# Editing a minibinder against a Streptomyces acetyltransferase

The target was an acetyltransferase from Streptomyces sp. ERV7, possibly a single domain of it: MRLLDEAFQEDPVSSWVFPDPAHRRETHRHLMRAFLEISLAEGRVDLAEDGTATALWVDVPAEPEEAEEDGPAQLRAAVDPGNERVELIGRLTAGVHPHGRAHTYLLLIAVAPDRQGRGVGAALVAPVLERCDREGLPAYLEASSARSSLLYERLGFAHLGEPLRLPGGPLMYPMWREPRG

The starting design was a 93-residue minibinder: NRSRSRRLSLELFDLLLSLIFEEDEPSFLEIIKAKQESDDDDDEDTERRVVRAFRRLARRNGVDDEEEIELYVKAFLKIKDKIRVVPTSSSSQ

The predicted pose of the binder on its target:
């Protein structure tokens, strides 16, 4: 409850998708359920030992299947059926997601507000990046703010192309990390 | 539904969501950590201990029907290796 209620309080992307704070708190449960299902099916879930943060990962193959599912529409239906921004952000992020190389994708990271800025996010992510280095595997994410993009730069991510502009909203920052030799 | 082998029931996802994001549920973290600290994922004694702890946790969260608990256990066993606990505080030097 605390993590769901508070982790995205100052996140500009979350505020753009769910403008009303009370509705945002209510729908975060549905969003987390949907992302948890994806990560348990196609990736992994990392939990901070003290319960104050979680990271949801997806393993992305180099050659995705050609069969198309309308993932953004399915997500909207599961999370907030009347909310076109849920579907739109899904389509926009899919459009910039790199193809052709297998990689690890950070679908979502949530950190309790009283732990933000204290290195918990980096500590949660670092073991996966160490595995990526051992396996020669790139990593990818879309940072939800300029502030978080600075954290990911320190972890070895570089900006990939132009920032993604959400219509009437903030920028998102596609970032790519090459494994370190 | 898309695939039964890849999909957990909505009730299990609701339980997992509560266990992962509820601040007052450290027992789930302890269960995953205990499984993770085992030297061997195929250790039947460790798996039985993990299953027993998960059964208790499900009952504490309102899952009282034994047939339902068995469904939750089967689903949990399919995904438990996809969940990891990561140290985020320094241990003492």
């Amino acid at each position: 409850m605390r993590l769901l209620d508070e982790a995205f309080q100052e996140d500009p992307v979350s505020s753009w998708v769910f403008p009303d704070p009370a509705h945002r708190r209510e729908t975060h449960r549905h969003l987390m359920r949907a992302f948890l299902e994806i990560s348990l099916a196609e990736g992994r879930v990392d939990l901070a030992e003290d319960g104050t943060a979680t990271a949801l990962w997806v393993d992305v193959p180099a050659e995705p299947e050609e069969a198309e599912e309308d993932g953004p529409a399915q997500l909207r239906a599961a999370v907030d059926p009347g909310n076109e921004r849920v579907e739109l952000i899904g389509r926009l992020t899919a459009g910039v997601h790199p193809h052709g190389r297998a990689h690890t994708y950070l679908l979502l990271i949530a950190v309790a507000p009283d732990r933000q800025g204290r290195g918990v996010g980096a500590a949660l992510v670092a073991p996966v990046l160490e595995r990526c280095d051992r396996e020669g595997l790139p990593a990818y994410l879309e940072a939800s703010s300029a502030r978080s993009s600075l954290l990911y730069e320190r972890l070895g991510f570089a900006h990939l192309g132009e920032p993604l502009r959400l219509p009437g909203g903030p920028l998102m920052y596609p970032m790519w990390r090459e494994p370190r030799g | 539904n898309r695939s039964r082998s890849r999909r957990l029931s909505l009730e299990l996802f609701d339980l997992l969501l509560s266990l992962i994001f509820e601040e007052d549920e450290p027992s789930f973290l302890e269960i995953i950590k205990a499984k993770q600290e085992s030297d061997d994922d195929d250790d039947e004694d460790t798996e039985r201990r993990v299953v027993r702890a998960f059964r208790r946790l499900a009952r504490r969260n309102g899952v009282d029907d034994e047939e339902e608990i068995e469904l939750y256990v089967k689903a949990f066993l399919k995904i438990k290796d996809k969940i990891r606990v990561v140290p985020t505080s320094s241990s003492s030097q």

All structures and binding effects described here were computed, and none was measured.

On the target, the site combined a helix carrying R29, M32, R33, L36, E37 and L40, a strand running from R44 to A48, and nearby residues including L3, L4, E49 and T54. The binder's first helix lay against that target helix, while binder residues 82 to 86 paired with the target strand through backbone hydrogen bonds.

Each mutant was made from the running best, initially the starting design, and compared with it.

## L16E

Binder L16, in the first helix, only grazed target L36 and L40. In the model, replacing it with glutamate rendered the binder far less sticky toward the target, and the edit was dropped.

E16 found no stable partner and the binder shifted, with its F13 leaving target L40 and its L17 leaving target R29 and M32. A charge beside the target's leucines was probably costly, however lightly the original residue had touched them.

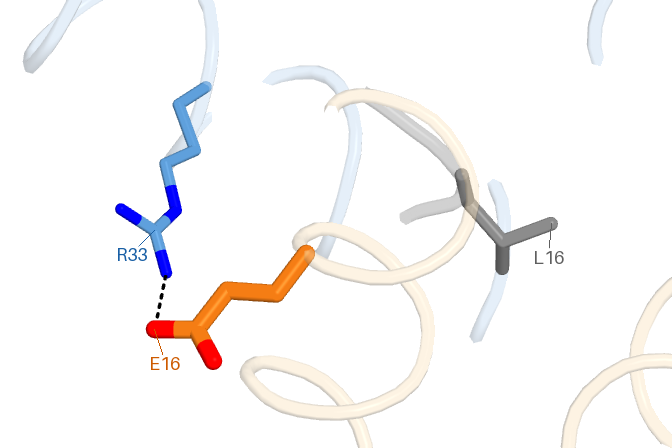
L16E near target R33, with the old binder laid onto the new pose, the old side chain in gray, the new in orange and the target in blue. Only one of the repeated predictions is pictured each time, with dashes for its possible hydrogen bonds; the text follows the consensus of the predictions, so the two can differ.

## L8F

Binder L8, earlier in the same helix, had no lasting contact with the target. Introduced into the binder, L8F gave a predicted affinity that was essentially conserved, and it was not kept.

F8 made no lasting contact either, so the larger ring apparently had nothing to rest on. Elsewhere, binder S18 gained a hydrogen bond to target R29, and binder E23 lost its salt bridge to target R2.

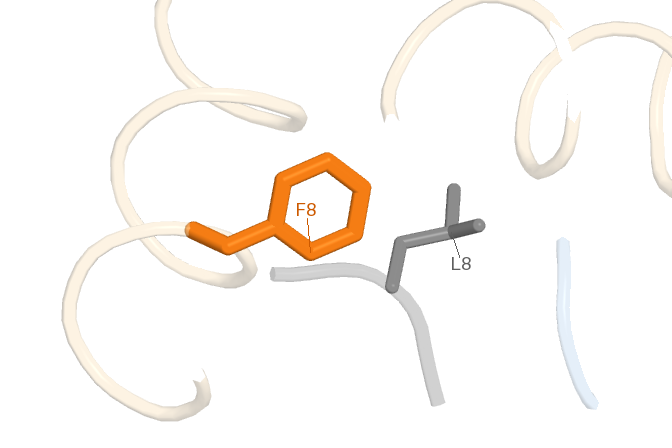
L8F, with the old binder laid onto the new pose and no target residue close enough to draw.

## I20M

Binder I20, in the first helix, rested against target L36 and L47. Against the target, the I20M mutant was predicted to perform better than the running best, and it took that place.

M20 touched the same leucines. Around it, binder F13 reached target L36, while binder D14 formed a salt bridge and S18 a hydrogen bond with target R29. The salt bridge from binder E23 to target R2 disappeared. Methionine, unbranched and flexible, may have let the helix settle more comfortably.

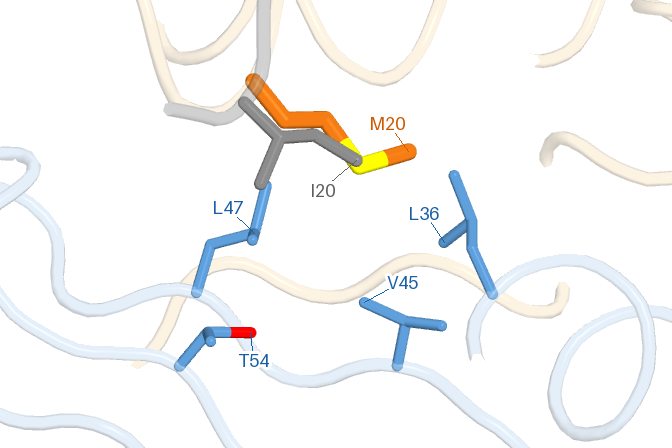
I20M among target L36, V45, L47 and T54.

## F21E/R60E/D81N

Binder F21, in the first helix, nestled among target L3, L4, M32, L47 and T54. Binder R60 and D81, in the third and fourth helices, had no steady target partners. Together, the edits rendered the modelled binder much less sticky, and all were discarded.

E21 touched only target M1. Binder D14 also let go of target R29, and binder L17 of target L4. Offering a carboxylate to a largely hydrophobic pocket was the likeliest cause, although this mutant could not separate the edits.

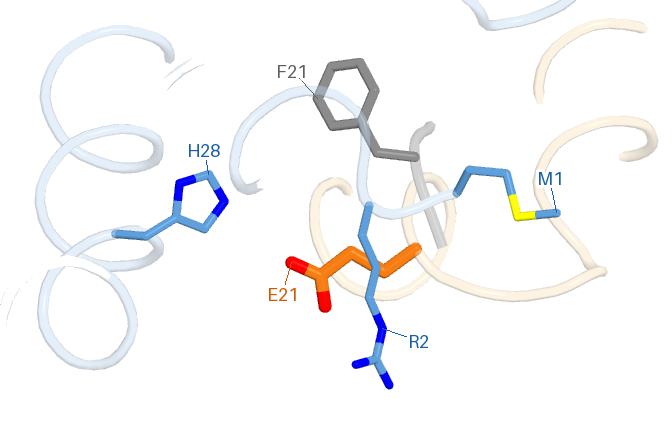
F21E with target M1, R2 and H28, the old binder laid onto the new pose.

## F21S

Here binder F21 was changed alone, its pocket-filling ring exchanged for a small polar side chain. The edit gave a computed affinity that was severely compromised, so F21 stayed.

S21 held no steady contact. Binder L17 traded target L4 for M1, and binder D14 again lost target R29. Because serine is uncharged, losing the ring appeared sufficient to do great harm.

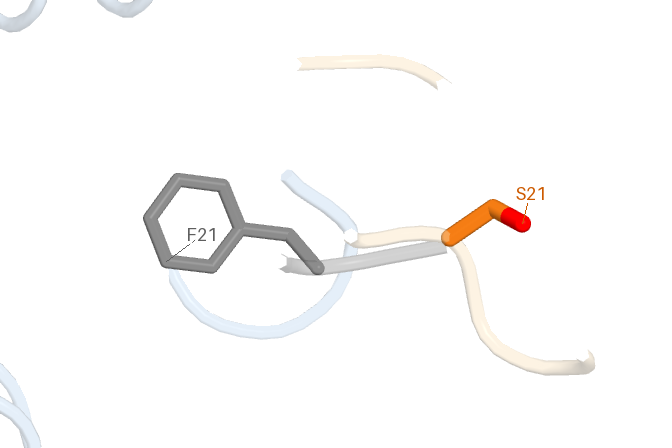
F21S, with the old binder laid onto the new pose and no target residue within drawing range.

## D42G

Binder D42 sat in a loop that position 42 did not use for any lasting target contact. The D42G mutant was predicted to perform on par with the running best and was set aside.

G42 likewise stayed clear of the target, though binder L17 picked up target L36. Charge and flexibility at this loop position seemed to matter little.

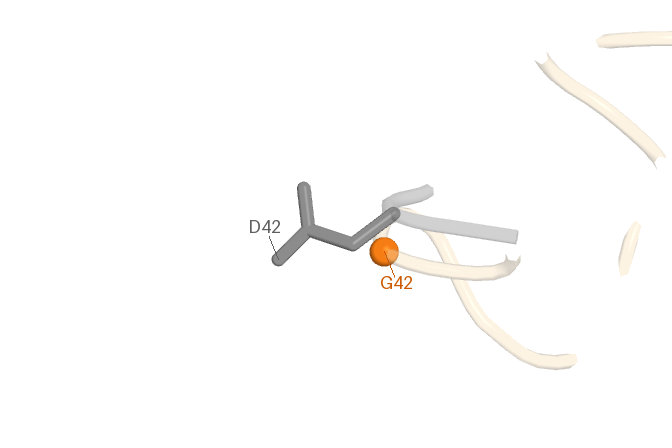
D42G, with no target residue near enough to draw.

## F21M/V85I/T88I

Binder F21 occupied its pocket, V85 in the binder's strand touched target E49, and T88 in the following loop touched target A48, V120 and A123. The combined edits were predicted to leave the binder far less sticky, and none was retained.

M21 merely brushed target M1 and G51. Binder I85 added target L47, binder I88 exchanged target V120 for L124, and the pose moved. Given F21S, the missing ring was the leading suspect, suggesting that a flexible hydrophobic chain could not replace it. The other edits may also have contributed.

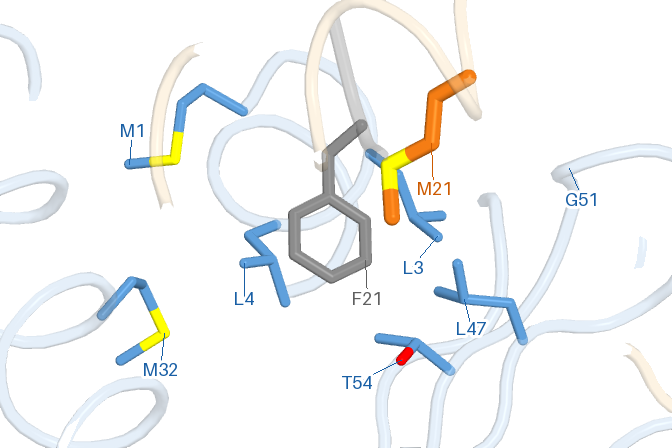
F21M with target M1, L3, L4, M32, L47, G51 and T54.

## I79L

Binder I79, in the fourth helix, leaned on target L40. Introducing its isomer leucine gave a predicted affinity that was badly compromised, and isoleucine remained.

L79 still touched target L40, but binder L17 lost target L4 and R29, and binder S18 lost its hydrogen bond to target R29. Altered branching may have disturbed the seating of the first helix, but the local contacts did not explain so large a drop.

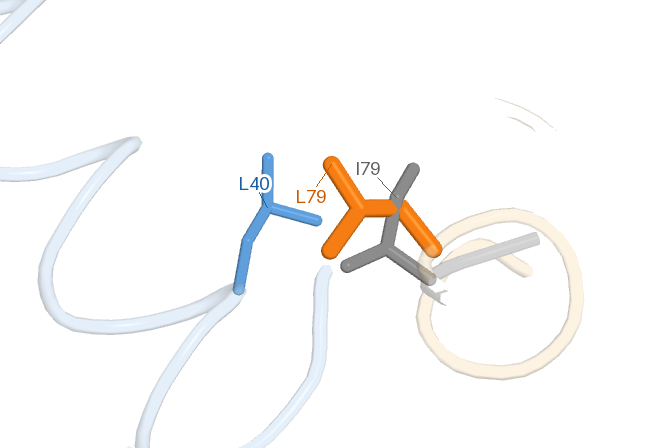
I79L beside target L40.

## M20K

Binder M20 lay against target L36 and L47. With lysine there, the mutant was predicted to perform far worse than the running best, which kept its methionine.

K20 had no stable contact, and the binder moved, bringing its R6 and L10 onto target E37 while its D14 left target R29. Lysine is also long and unbranched, so its charge was probably what the target's leucines could not accommodate.

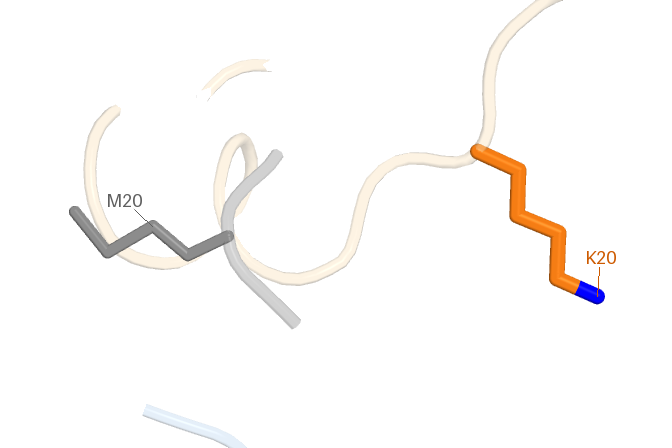
M20K, with the old binder laid onto the new pose and no target residue close enough to show.

## L10R/F13A/L29I

In the first helix, binder L10 skimmed target R33, and binder F13 covered target R33, L36, E37 and L40. Binder L29, in the second helix, touched target L47. In the model, these edits rendered the binder stickier toward the target, and the mutant became the running best.

Binder R10 lay against target R33, A13 retained only target E37, and I29 moved to target E49. Binder S9 gained a hydrogen bond to target E37, binder L17 reached target L36, and binder K33 packed against target E49. Removing the bulky ring may have let its neighbours approach, but no edit was tested alone, so the credit belonged to the set.

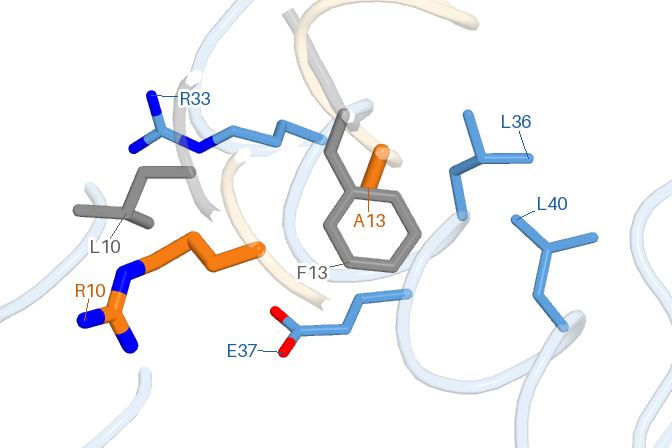
F13A and L10R with target R33, L36, E37 and L40.

## S5R

Binder S5, early in the first helix, had no regular target partner. S5R gave a modelled affinity that was about conserved, and it was not carried forward.

R5 found no partner either, presumably lying too far from the site. Added packing of binder S9 against target E37 and binder A13 against target L36 brought no evident benefit.

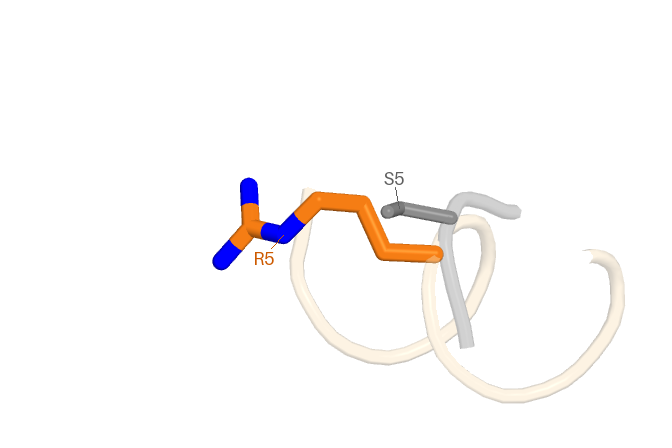
S5R, with no target residue within drawing range.

## K82R

Binder K82, ending the fourth helix, lay against target L40, hydrogen-bonded to the backbone of target L40 and A41, and paired its own backbone with target V45. The K82R mutant was computed to perform on par with the running best, so lysine stayed.

R82 bonded to the backbone of target G43 in place of A41 and preserved the rest. Either long, basic side chain seemed able to fill this role.

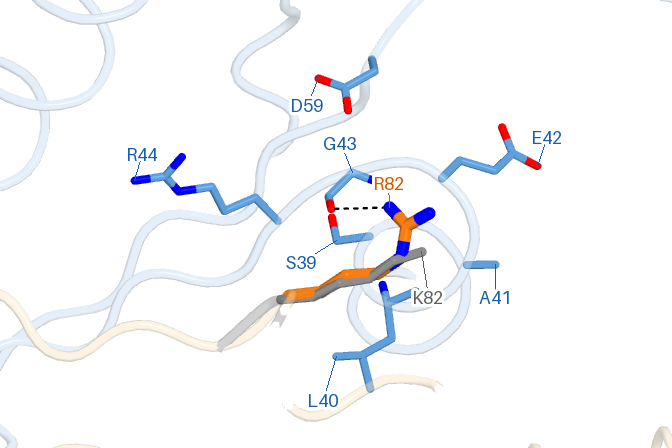
K82R with target residues including L40, A41, E42, G43 and R44.

## F28W

Binder F28, in the second helix, rested on target L47. Enlarging it to tryptophan was predicted to make the binder much less sticky, and the edit was rejected.

W28 hardly reached target L47. Binder F21 also lost target L47 and T54, and binder S9 lost its hydrogen bond to target E37. The larger ring probably fitted poorly and disturbed the neighbouring pocket.

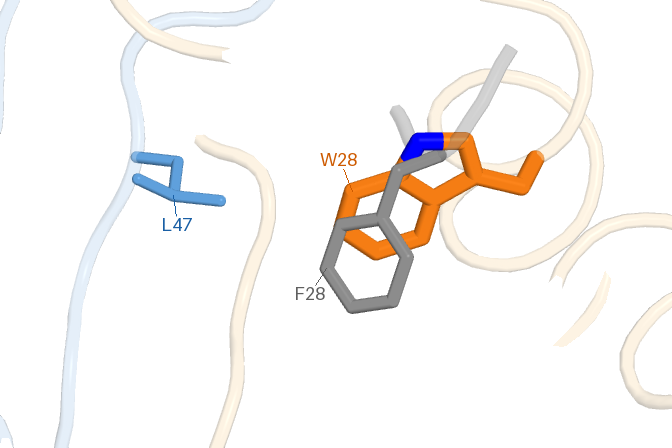
F28W beside target L47.

## R84S

Binder R84, in the strand, held target V45 and L47 through backbone hydrogen bonds. Introduced into the binder, serine left the predicted affinity roughly unchanged and was not adopted.

S84 kept those bonds and added a hydrogen bond to target R44. Strand pairing uses the main chain, which likely explained the tolerance.

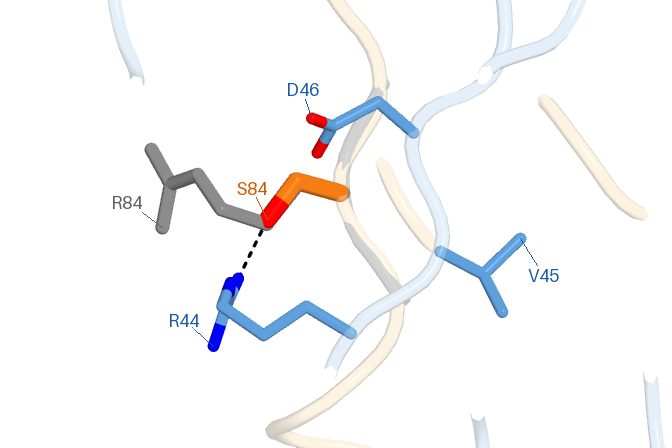
R84S with target R44, V45 and D46.

## L17M/E22Q/R84L

In the first helix, binder L17 touched target L4, R29, M32, R33 and L36, while binder E22 touched target M1 and formed a salt bridge with target R29. Binder R84 paired with the target strand. This mutant was predicted to perform worse than the running best and was dropped.

M17 lost target L36, Q22 only grazed target M1, and L84 kept the pairing while touching target R44. Target R29 lost its salt bridges to binder positions 14 and 22 and its hydrogen bond to binder S18, although binder E23 regained target R2. The weakened network around target R29 plausibly caused the decline, but no single edit could be blamed.

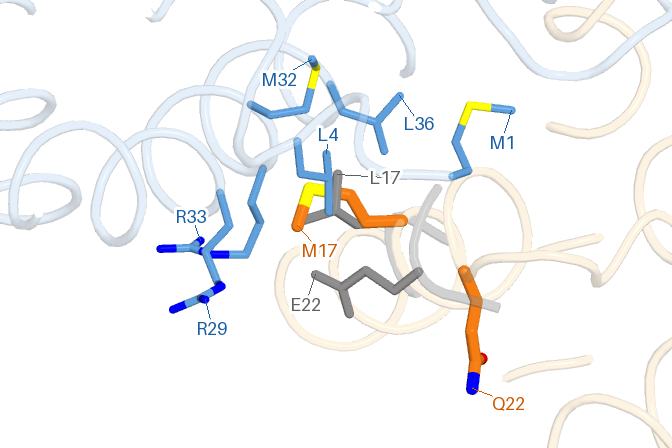
L17M and E22Q with target M1, L4, R29, M32, R33 and L36.

## The final design: L10R/F13A/I20M/L29I

The overall best combined I20M with L10R/F13A/L29I and was predicted to bind far better than the start, with a confidently modelled interface.

Its sequence was: NRSRSRRLSRELADLLLSLMFEEDEPSFIEIIKAKQESDDDDDEDTERRVVRAFRRLARRNGVDDEEEIELYVKAFLKIKDKIRVVPTSSSSQ

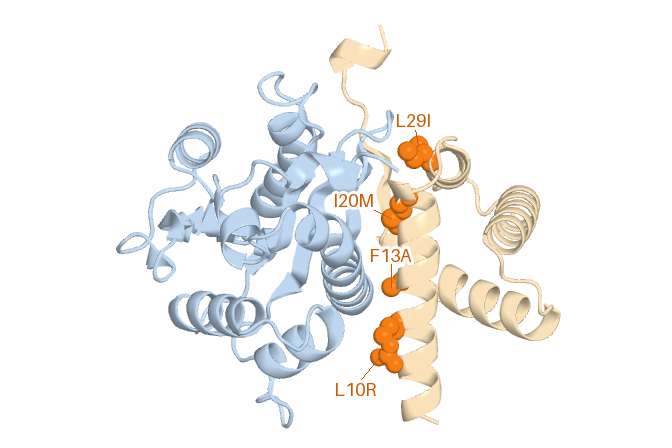
The final complex, with the target in pale blue, the binder in pale orange and side chains that differ from the start as orange spheres.

## What this target wanted from a binder

The predictions favored a closely fitted hydrophobic centre: binder F21 in the pocket around target L3, L4, L47 and T54, binder M20 across target L36 and L47, binder F28 on target L47, and binder I79 on target L40. Shape appeared to matter as much as hydrophobicity, although alanine served at binder position 13 when accompanied by R10 and I29.

Around that centre, the favored design met target R29 and R33 with acidic D14, added E22 and S18 at target R29, and paired S9 with target E37 and K33 with target E49. Binder residues 82 to 86 held the target strand largely by backbone bonds, accepting lysine or arginine at 82 and arginine or serine at 84. The edits at binder positions 5, 8 and 42 made little predicted difference.

The predictions argued against glutamate at binder position 16, lysine at 20, giving up the ring at 21, enlarging it at 28, or using leucine at 79. Less certainly, they also argued against loosening the polar network around target R29.